The nanobody covered a largely helical surface of a bacteriocin immunity protein from Lewinellaceae, where hydrophobic side chains lay among polar and acidic ones, with loops along the edges. The target sequence may represent a single domain of the protein. All structures were computed, and every effect on binding was inferred from those models rather than measured.

Target sequence: MSINEILQAQFLEVVENQLRMDDPAETRLTLERLEQAGYSRQDSKKMISACVAVAIADTLSSNEPFDEARYIKNLNRLPDLPE

Starting nanobody: QVQLQESGGGLVMTGGSLRLSCAVSGRTDSVYFVAWFRQAPGKEREFVSGMMWFLYLIYSADSVKDRFTISRDKTKNTVYLQMNSLKPEDTAVYYCAAALRLILSPDVKPEEFDYWGQGTQVTVSS

In silico complex, binder last:
Amino acid sequence: MSINEILQAQFLEVVENQLRMDDPAETRLTLERLEQAGYSRQDSKKMISACVAVAIADTLSSNEPFDEARYIKNLNRLPDLPE
Amino acid sequence: QVQLQESGGGLVMTGGSLRLSCAVSGRTDSVYFVAWFRQAPGKEREFVSGMMWFLYLIYSADSVKDRFTISRDKTKNTVYLQMNSLKPEDTAVYYCAAALRLILSPDVKPEEFDYWGQGTQVTVSS
């Protein structure tokens, strides 16, 4: 398994954890919205996991505190790619 | 500086449950990862479970992953360890630790942590 596949699995697990804890609630709402738009549950979770990846990469590169508002904004923009 | 205060330890029978709390104070915006470690008499400190402070990236030791759940309360800056189905082998002093850097590997080591609490005793009896 490549390093990219390992990181992808970790980011998907983050999505599962957020759903289980309902924190943030926007993750569940986004999943529901994407499924209603016709995306599979698996593809919807992959799209959400891309938002997780961007948030982690931004935190690493900026050394700034986590920006939850930006994370939620990216969730709301799906299926458009996160910024 | 970051300060950590553990609470919730105690004596419990095998099969019982306890919830540990770790209150995090001080420069909490600098904290990226919070973890629980434990140390039994005569043994080295070992990783139990930890989480990224803000995104729910969670790592747990294989020995506890089906029985222990880590979580946080955003409003109280507190991390919890819910311990279920406790066994005598879980007897230890439990330490909360905070890292000022992201941890992205499940091989979580105590050397990666910058601040430590004083510990809370958990004793599981037969």

Numbering runs sequentially along each chain and follows no antibody scheme. In the starting model, the binder's CDR2 reached from target Q10, V14 and N17 across to I56, F66 and Y71. CDR1 and CDR3 met target T59 and L60, while framework residues R72 and K74 formed salt bridges with target D23. Each mutant was built from, and compared with, the reference, meaning the best design up to that point.

## Mutant 1: I58L

I58L, in CDR2, was predicted to be damaging. The binder's isoleucine had only grazed target N17 and R20, and leucine settled against N17. Moving the side-chain branch may have affected the local backbone, but the contacts offered no clear explanation. The starting design remained the reference.

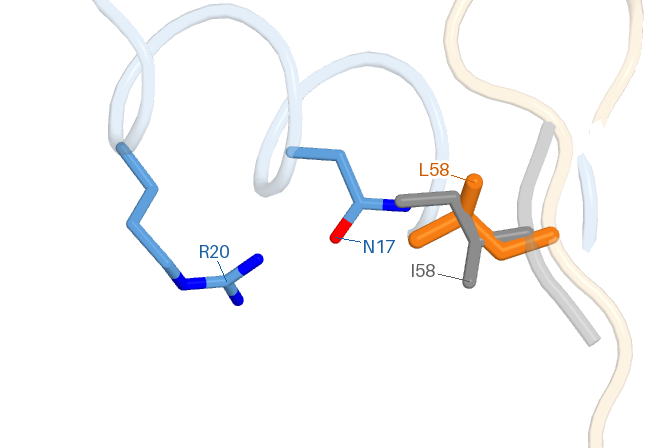
I58L beside target N17 and R20, with the old side chain gray, the new one orange and target residues blue. Here and below, any dashes link polar atoms that lie close in one sampled model; the discussion ignores those that don't recur across predictions.

## Mutant 2: Y32K

The CDR1 replacement Y32K was predicted to be advantageous. Tyrosine had rested against target T59. Lysine kept that contact and added a hydrogen bond to the backbone of target E64, suggesting that a flexible chain ending in a donor suited the junction of helix and loop. Nearby, binder M52 gained contact with T59, and binder L55 shifted from target I56 to A55. This mutant became the reference.

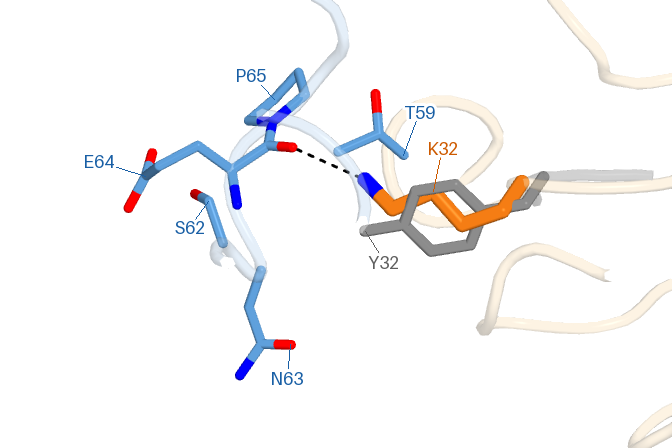
Y32K with target T59 and the loop from S62 to P65.

## Mutant 3: L102T

For L102T, in CDR3, the prediction was advantageous. Leucine had lain against target T59 and L60; threonine still touched L60 and now hydrogen-bonded to T59. Its combination of a methyl and a hydroxyl plausibly matched this partly polar patch better. Binder M52 lost its contact with T59, and binder Y56 a hydrogen bond to target D23, but the mutant took over as the reference, carrying K32 and T102.

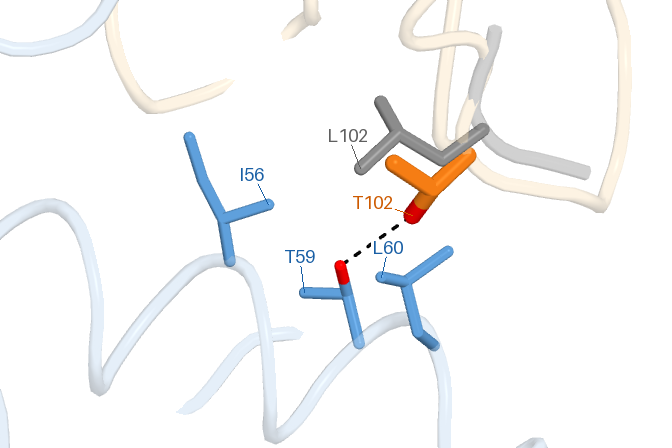
L102T beside target I56, T59 and L60.

## Mutant 4: L55P+T102I

Together, L55P in CDR2 and T102I in CDR3 were predicted to be severely damaging. Binder L55 had occupied a hydrophobic patch formed by target A55, I56, F66 and Y71, with its backbone hydrogen-bonded to Q18. Proline kept that bond and touched V14, I56 and F66, but no longer reached A55 or Y71. Isoleucine at 102 contacted target T59 and L60 but had no hydroxyl to bond with T59. The bond from binder K32 to target E64 also disappeared. Either replacement could have contributed, and neither was kept.

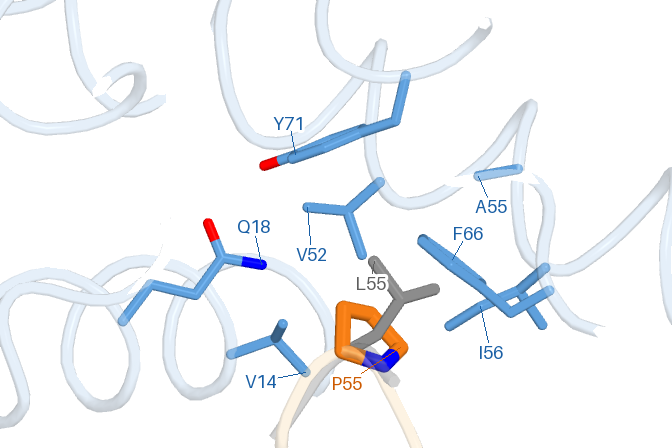
L55P among target V14, Q18, A55, I56, F66 and Y71.

## Mutant 5: L55P+T102L

L55P+T102L, which restored the original leucine in CDR3, was likewise predicted to be severely damaging. Proline again lost target A55 and Y71, and the hydrogen bonds from binder positions 102 and 32 to target T59 and E64 were again missing. New contacts from binder F54 to target P24 and E68 did not compensate. The shared proline, short and conformationally restrictive, was a natural suspect, but both double mutants had also given up the threonine. The reference stood.

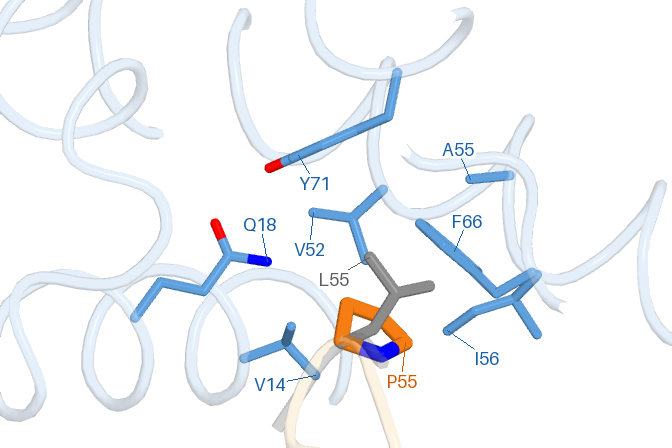
L55P in its pairing with T102L, shown with target V14, Q18, A55, I56, F66 and Y71.

## Mutant 6: L55F

On its own, L55F was predicted to be damaging. Phenylalanine retained leucine's hydrophobic partners, target A55, I56, F66 and Y71, and added V14, yet the backbone hydrogen bond to Q18 was lost. The larger ring probably displaced the CDR2 backbone, so broader contact did not mean a better fit. Leucine stayed.

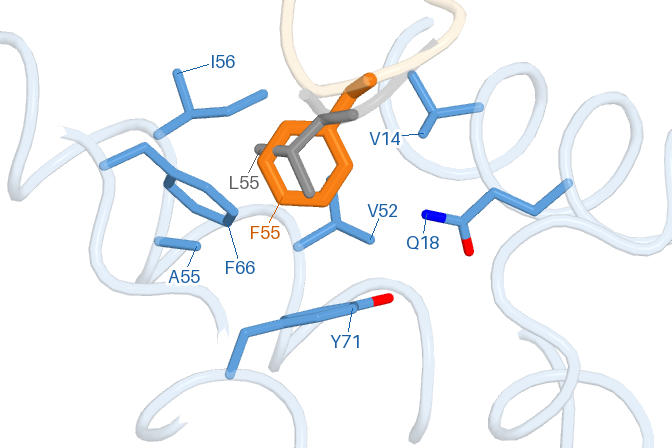
L55F surrounded by target V14, Q18, A55, I56, F66 and Y71.

## Mutant 7: L55K

The prediction for L55K was severely damaging. The complex could no longer be modelled with confidence, so the lysine's contacts could not be interpreted. Placing a charge where leucine had met target A55, I56, F66 and Y71 would presumably carry a heavy desolvation cost. Taken together, the variants here suggested a need for a hydrophobic side chain of about leucine's size and shape, and the reference was unchanged.

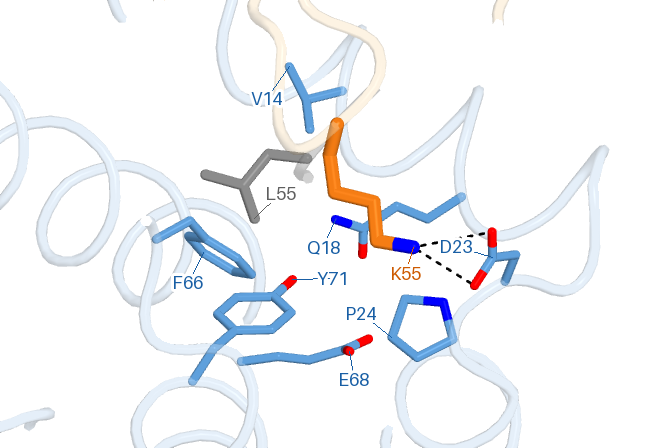
L55K with target V14, Q18, D23, P24, F66, E68 and Y71.

## Mutant 8: Y56R

Y56R, at the next CDR2 position, was predicted to be damaging. Tyrosine had lain along target N17, Q18, M21 and D23, with a backbone hydrogen bond to N17. Arginine preserved that bond and the contacts with Q18 and M21, and formed a salt bridge with D23. However, the bridges from binder R72 to target D23 and from binder K74 to target E68 were lost. The bulky guanidinium may have disturbed the existing charge network more than it added to it. The replacement was dropped.

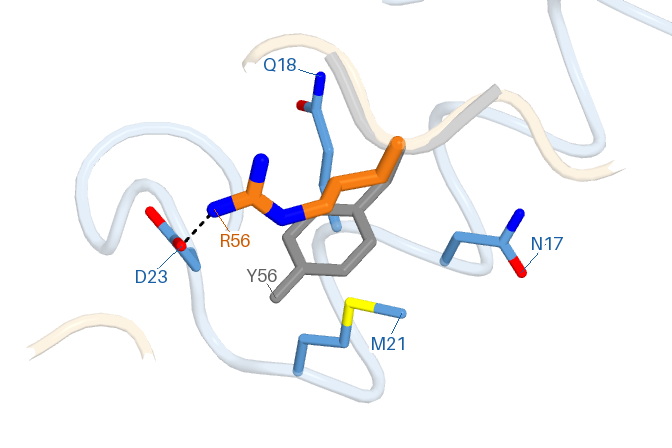
Y56R beside target N17, Q18, M21 and D23.

## Mutant 9: F54D+Y59K

The CDR2 pair F54D+Y59K was predicted to be damaging. Aspartate still touched target F66, although a carboxylate is a poorer partner for an aromatic ring than phenylalanine is. Lysine at 59 only brushed target Q10, with which tyrosine had made both close contact and a hydrogen bond. Binder L55 also lost target Y71, and binder K74 its bridge to target E68. The cost could not be divided between the replacements, and both aromatic residues were retained.

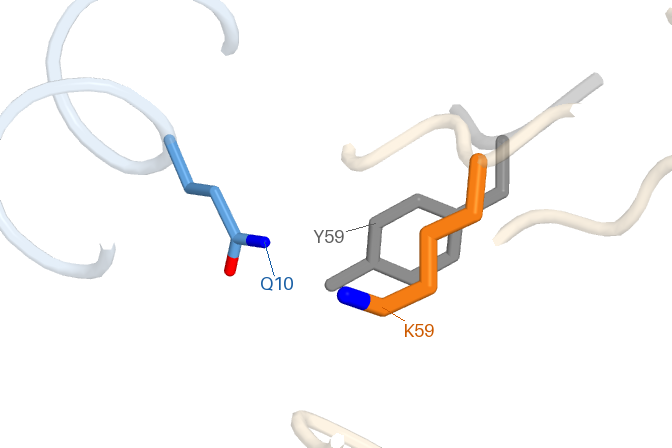
Y59K near target Q10.

## Mutant 10: D29T

In CDR1, D29T was predicted to be tolerated, with essentially no change. Aspartate and threonine both leaned against target P65, a contact that apparently did not depend on charge. With nothing gained, the reference kept D29.

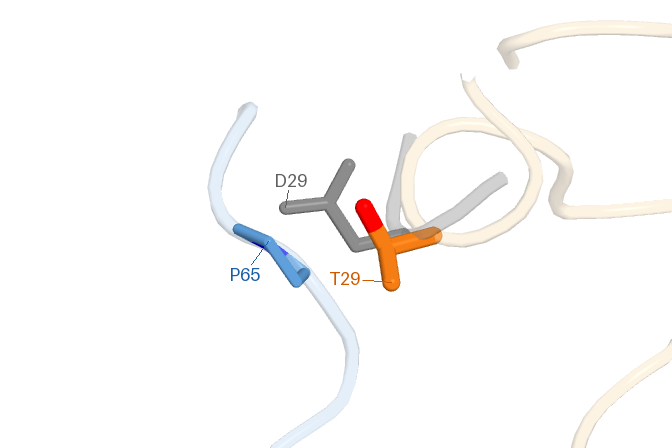
D29T next to target P65.

## Mutant 11: M52F

Introducing M52F into CDR2 was predicted to be damaging. Methionine had contacted target I56, whereas phenylalanine met T59 and F66 instead, and binder Y59 lost its packing against target Q10. A rigid ring may have fitted this space less readily than a flexible chain, so M52 remained.

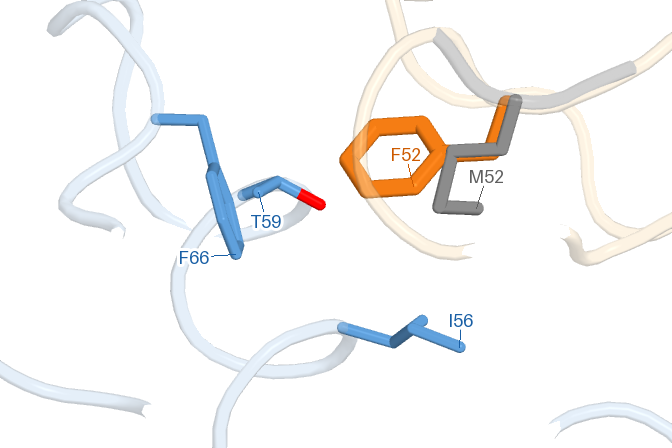
M52F with target I56, T59 and F66.

## Mutant 12: I58N

I58N was predicted to be damaging. Like isoleucine, asparagine made only marginal contact with target N17, while the neighboring binder Y59 lost its packing against target Q10. Since leucine had also fared poorly, the β-branched isoleucine may have helped hold CDR2 in shape, though the contacts could not establish this. I58 was kept.

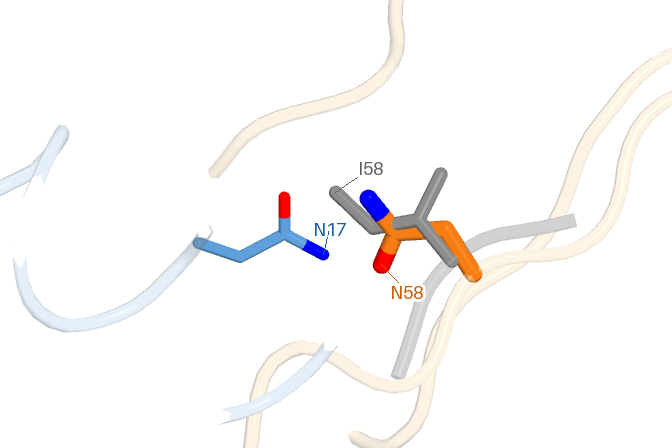
I58N near target N17.

## Mutant 13: Y56K

The replacement Y56K was predicted to be advantageous. Lysine kept tyrosine's backbone hydrogen bond to target N17 and its contacts with Q18, M21 and D23, and added a salt bridge to D23. Elsewhere, binder K32 gained a hydrogen bond to target T59, and binder M51 and F54 reached target M21 and P24, respectively.

Arginine had also paired with D23, and both replacements cost binder R72 its bridge, so charge alone did not explain the difference. The slimmer lysine may have been easier to accommodate, and it did not cost the link between binder K74 and target E68. K56 joined K32 and T102 in the new reference.

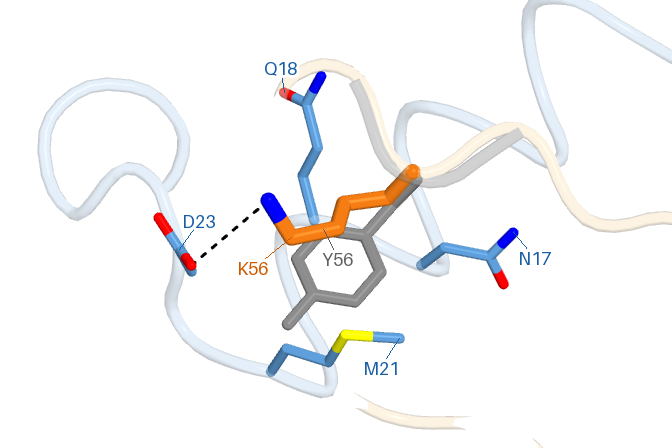
Y56K beside target N17, Q18, M21 and D23.

## Mutant 14: E111S

E111S, in CDR3, was predicted to be tolerated, scoring much like the reference. Neither glutamate nor serine made persistent contact with the target, consistent with a position outside the interface. The replacement was not carried forward.

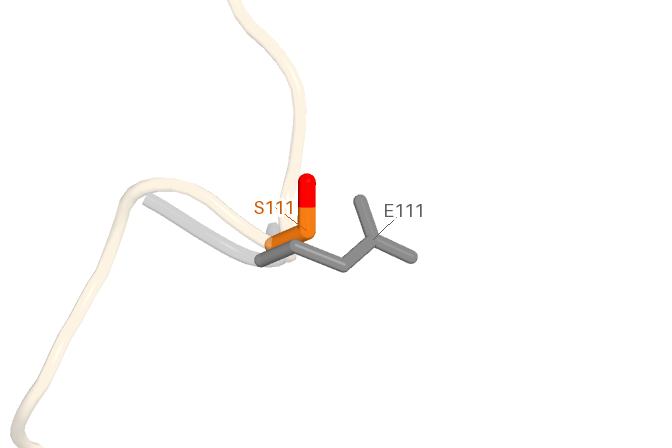
E111S, with no target residue close enough to be drawn.

## Mutant 15: T102L+K109R

Combining T102L and K109R in CDR3 was predicted to be damaging. In the reference, binder T102 hydrogen-bonded to both the side chain and the backbone of target T59. Leucine still lay against T59 and L60 but lost those bonds, and binder K32 lost its own to target T59 and S62. Position 109 had no lasting target contact as either lysine or arginine. Loss of the hydroxyl was thus the likelier cause, in line with mutant 3, although K109R was not tested alone. Neither replacement was adopted.

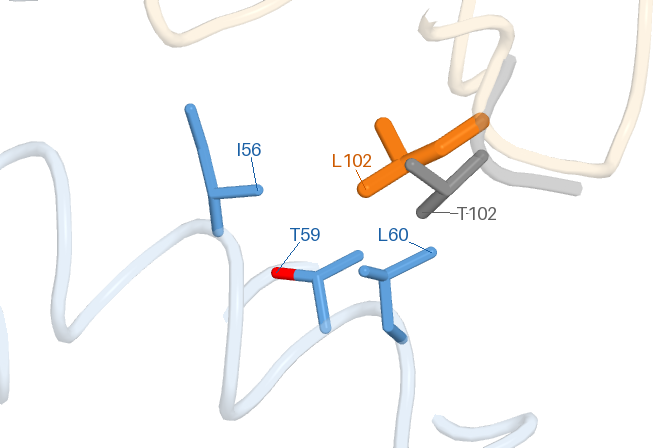
T102L beside target I56, T59 and L60.

## Mutant 16: L100R+L104K

The CDR3 pair L100R+L104K was predicted to be advantageous. Binder L100 had made no consistent target contact, and arginine just reached target N63. Binder L104 had rested against target I56 and L60, whereas lysine only skimmed L60. Binder M52 also moved from target I56 to T59. These contacts did not account for the gain. Added positive charge may have complemented the acidic target, or CDR3 may have settled differently, but neither replacement could be credited alone. Both were kept.

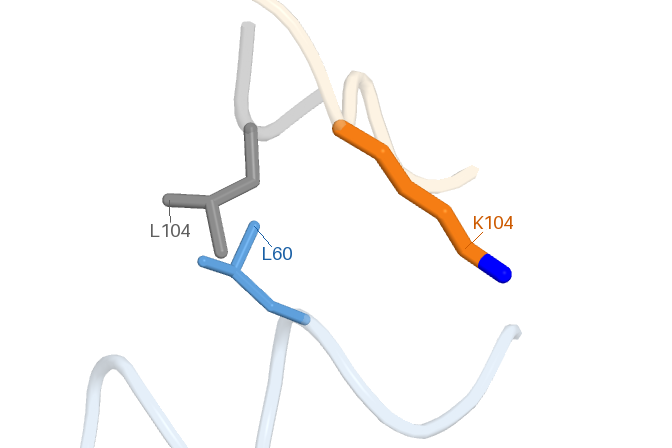
L104K near target L60, with the old binder laid onto the new pose.

## The final design

Mutant 16 was the best design overall, differing from the start by Y32K+Y56K+L100R+L102T+L104K. Its predicted binding was far better than that of the starting nanobody, and its interface was modelled with confidence.

Final nanobody: QVQLQESGGGLVMTGGSLRLSCAVSGRTDSVKFVAWFRQAPGKEREFVSGMMWFLKLIYSADSVKDRFTISRDKTKNTVYLQMNSLKPEDTAVYYCAAARRTIKSPDVKPEEFDYWGQGTQVTVSS

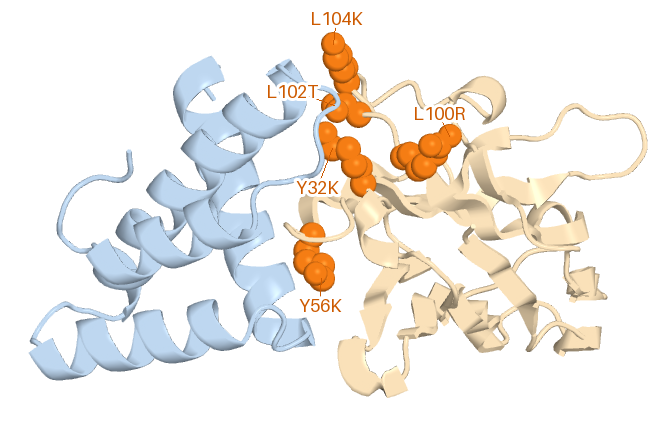
The whole final complex, with the target pale blue, the binder pale orange and side chains that differ from the start as orange spheres.

## What the target wanted from a binder

The predictions favored a closely fitted hydrophobic center in CDR2. Binder L55 occupied the patch formed by target A55, I56, F66 and Y71, supported by an aromatic F54 and a flexible M52, while the backbone at binder positions 55 and 56 bonded to target Q18 and N17.

Around that center, they favored specific polar side chains. Lysine at binder position 56 paired with target D23, as did binder R72 in the final model. Lysine at 32 and a small hydroxyl-bearing threonine at 102 bonded to target T59 and the loop from S62 to E64. Basic residues at binder positions 100 and 104 were favored as a pair, while 29 and 111 accepted the replacements tried.

The models argued against lysine or phenylalanine at binder position 55, phenylalanine at 52, arginine at 56, and leucine or asparagine at 58. Proline at 55, a return to hydrophobic residues at 102, and F54D+Y59K were also disfavored, though these mutants each carried two replacements. Positive charge was predicted to help at the rim, provided that the side chain fitted and the hydrophobic center stayed intact.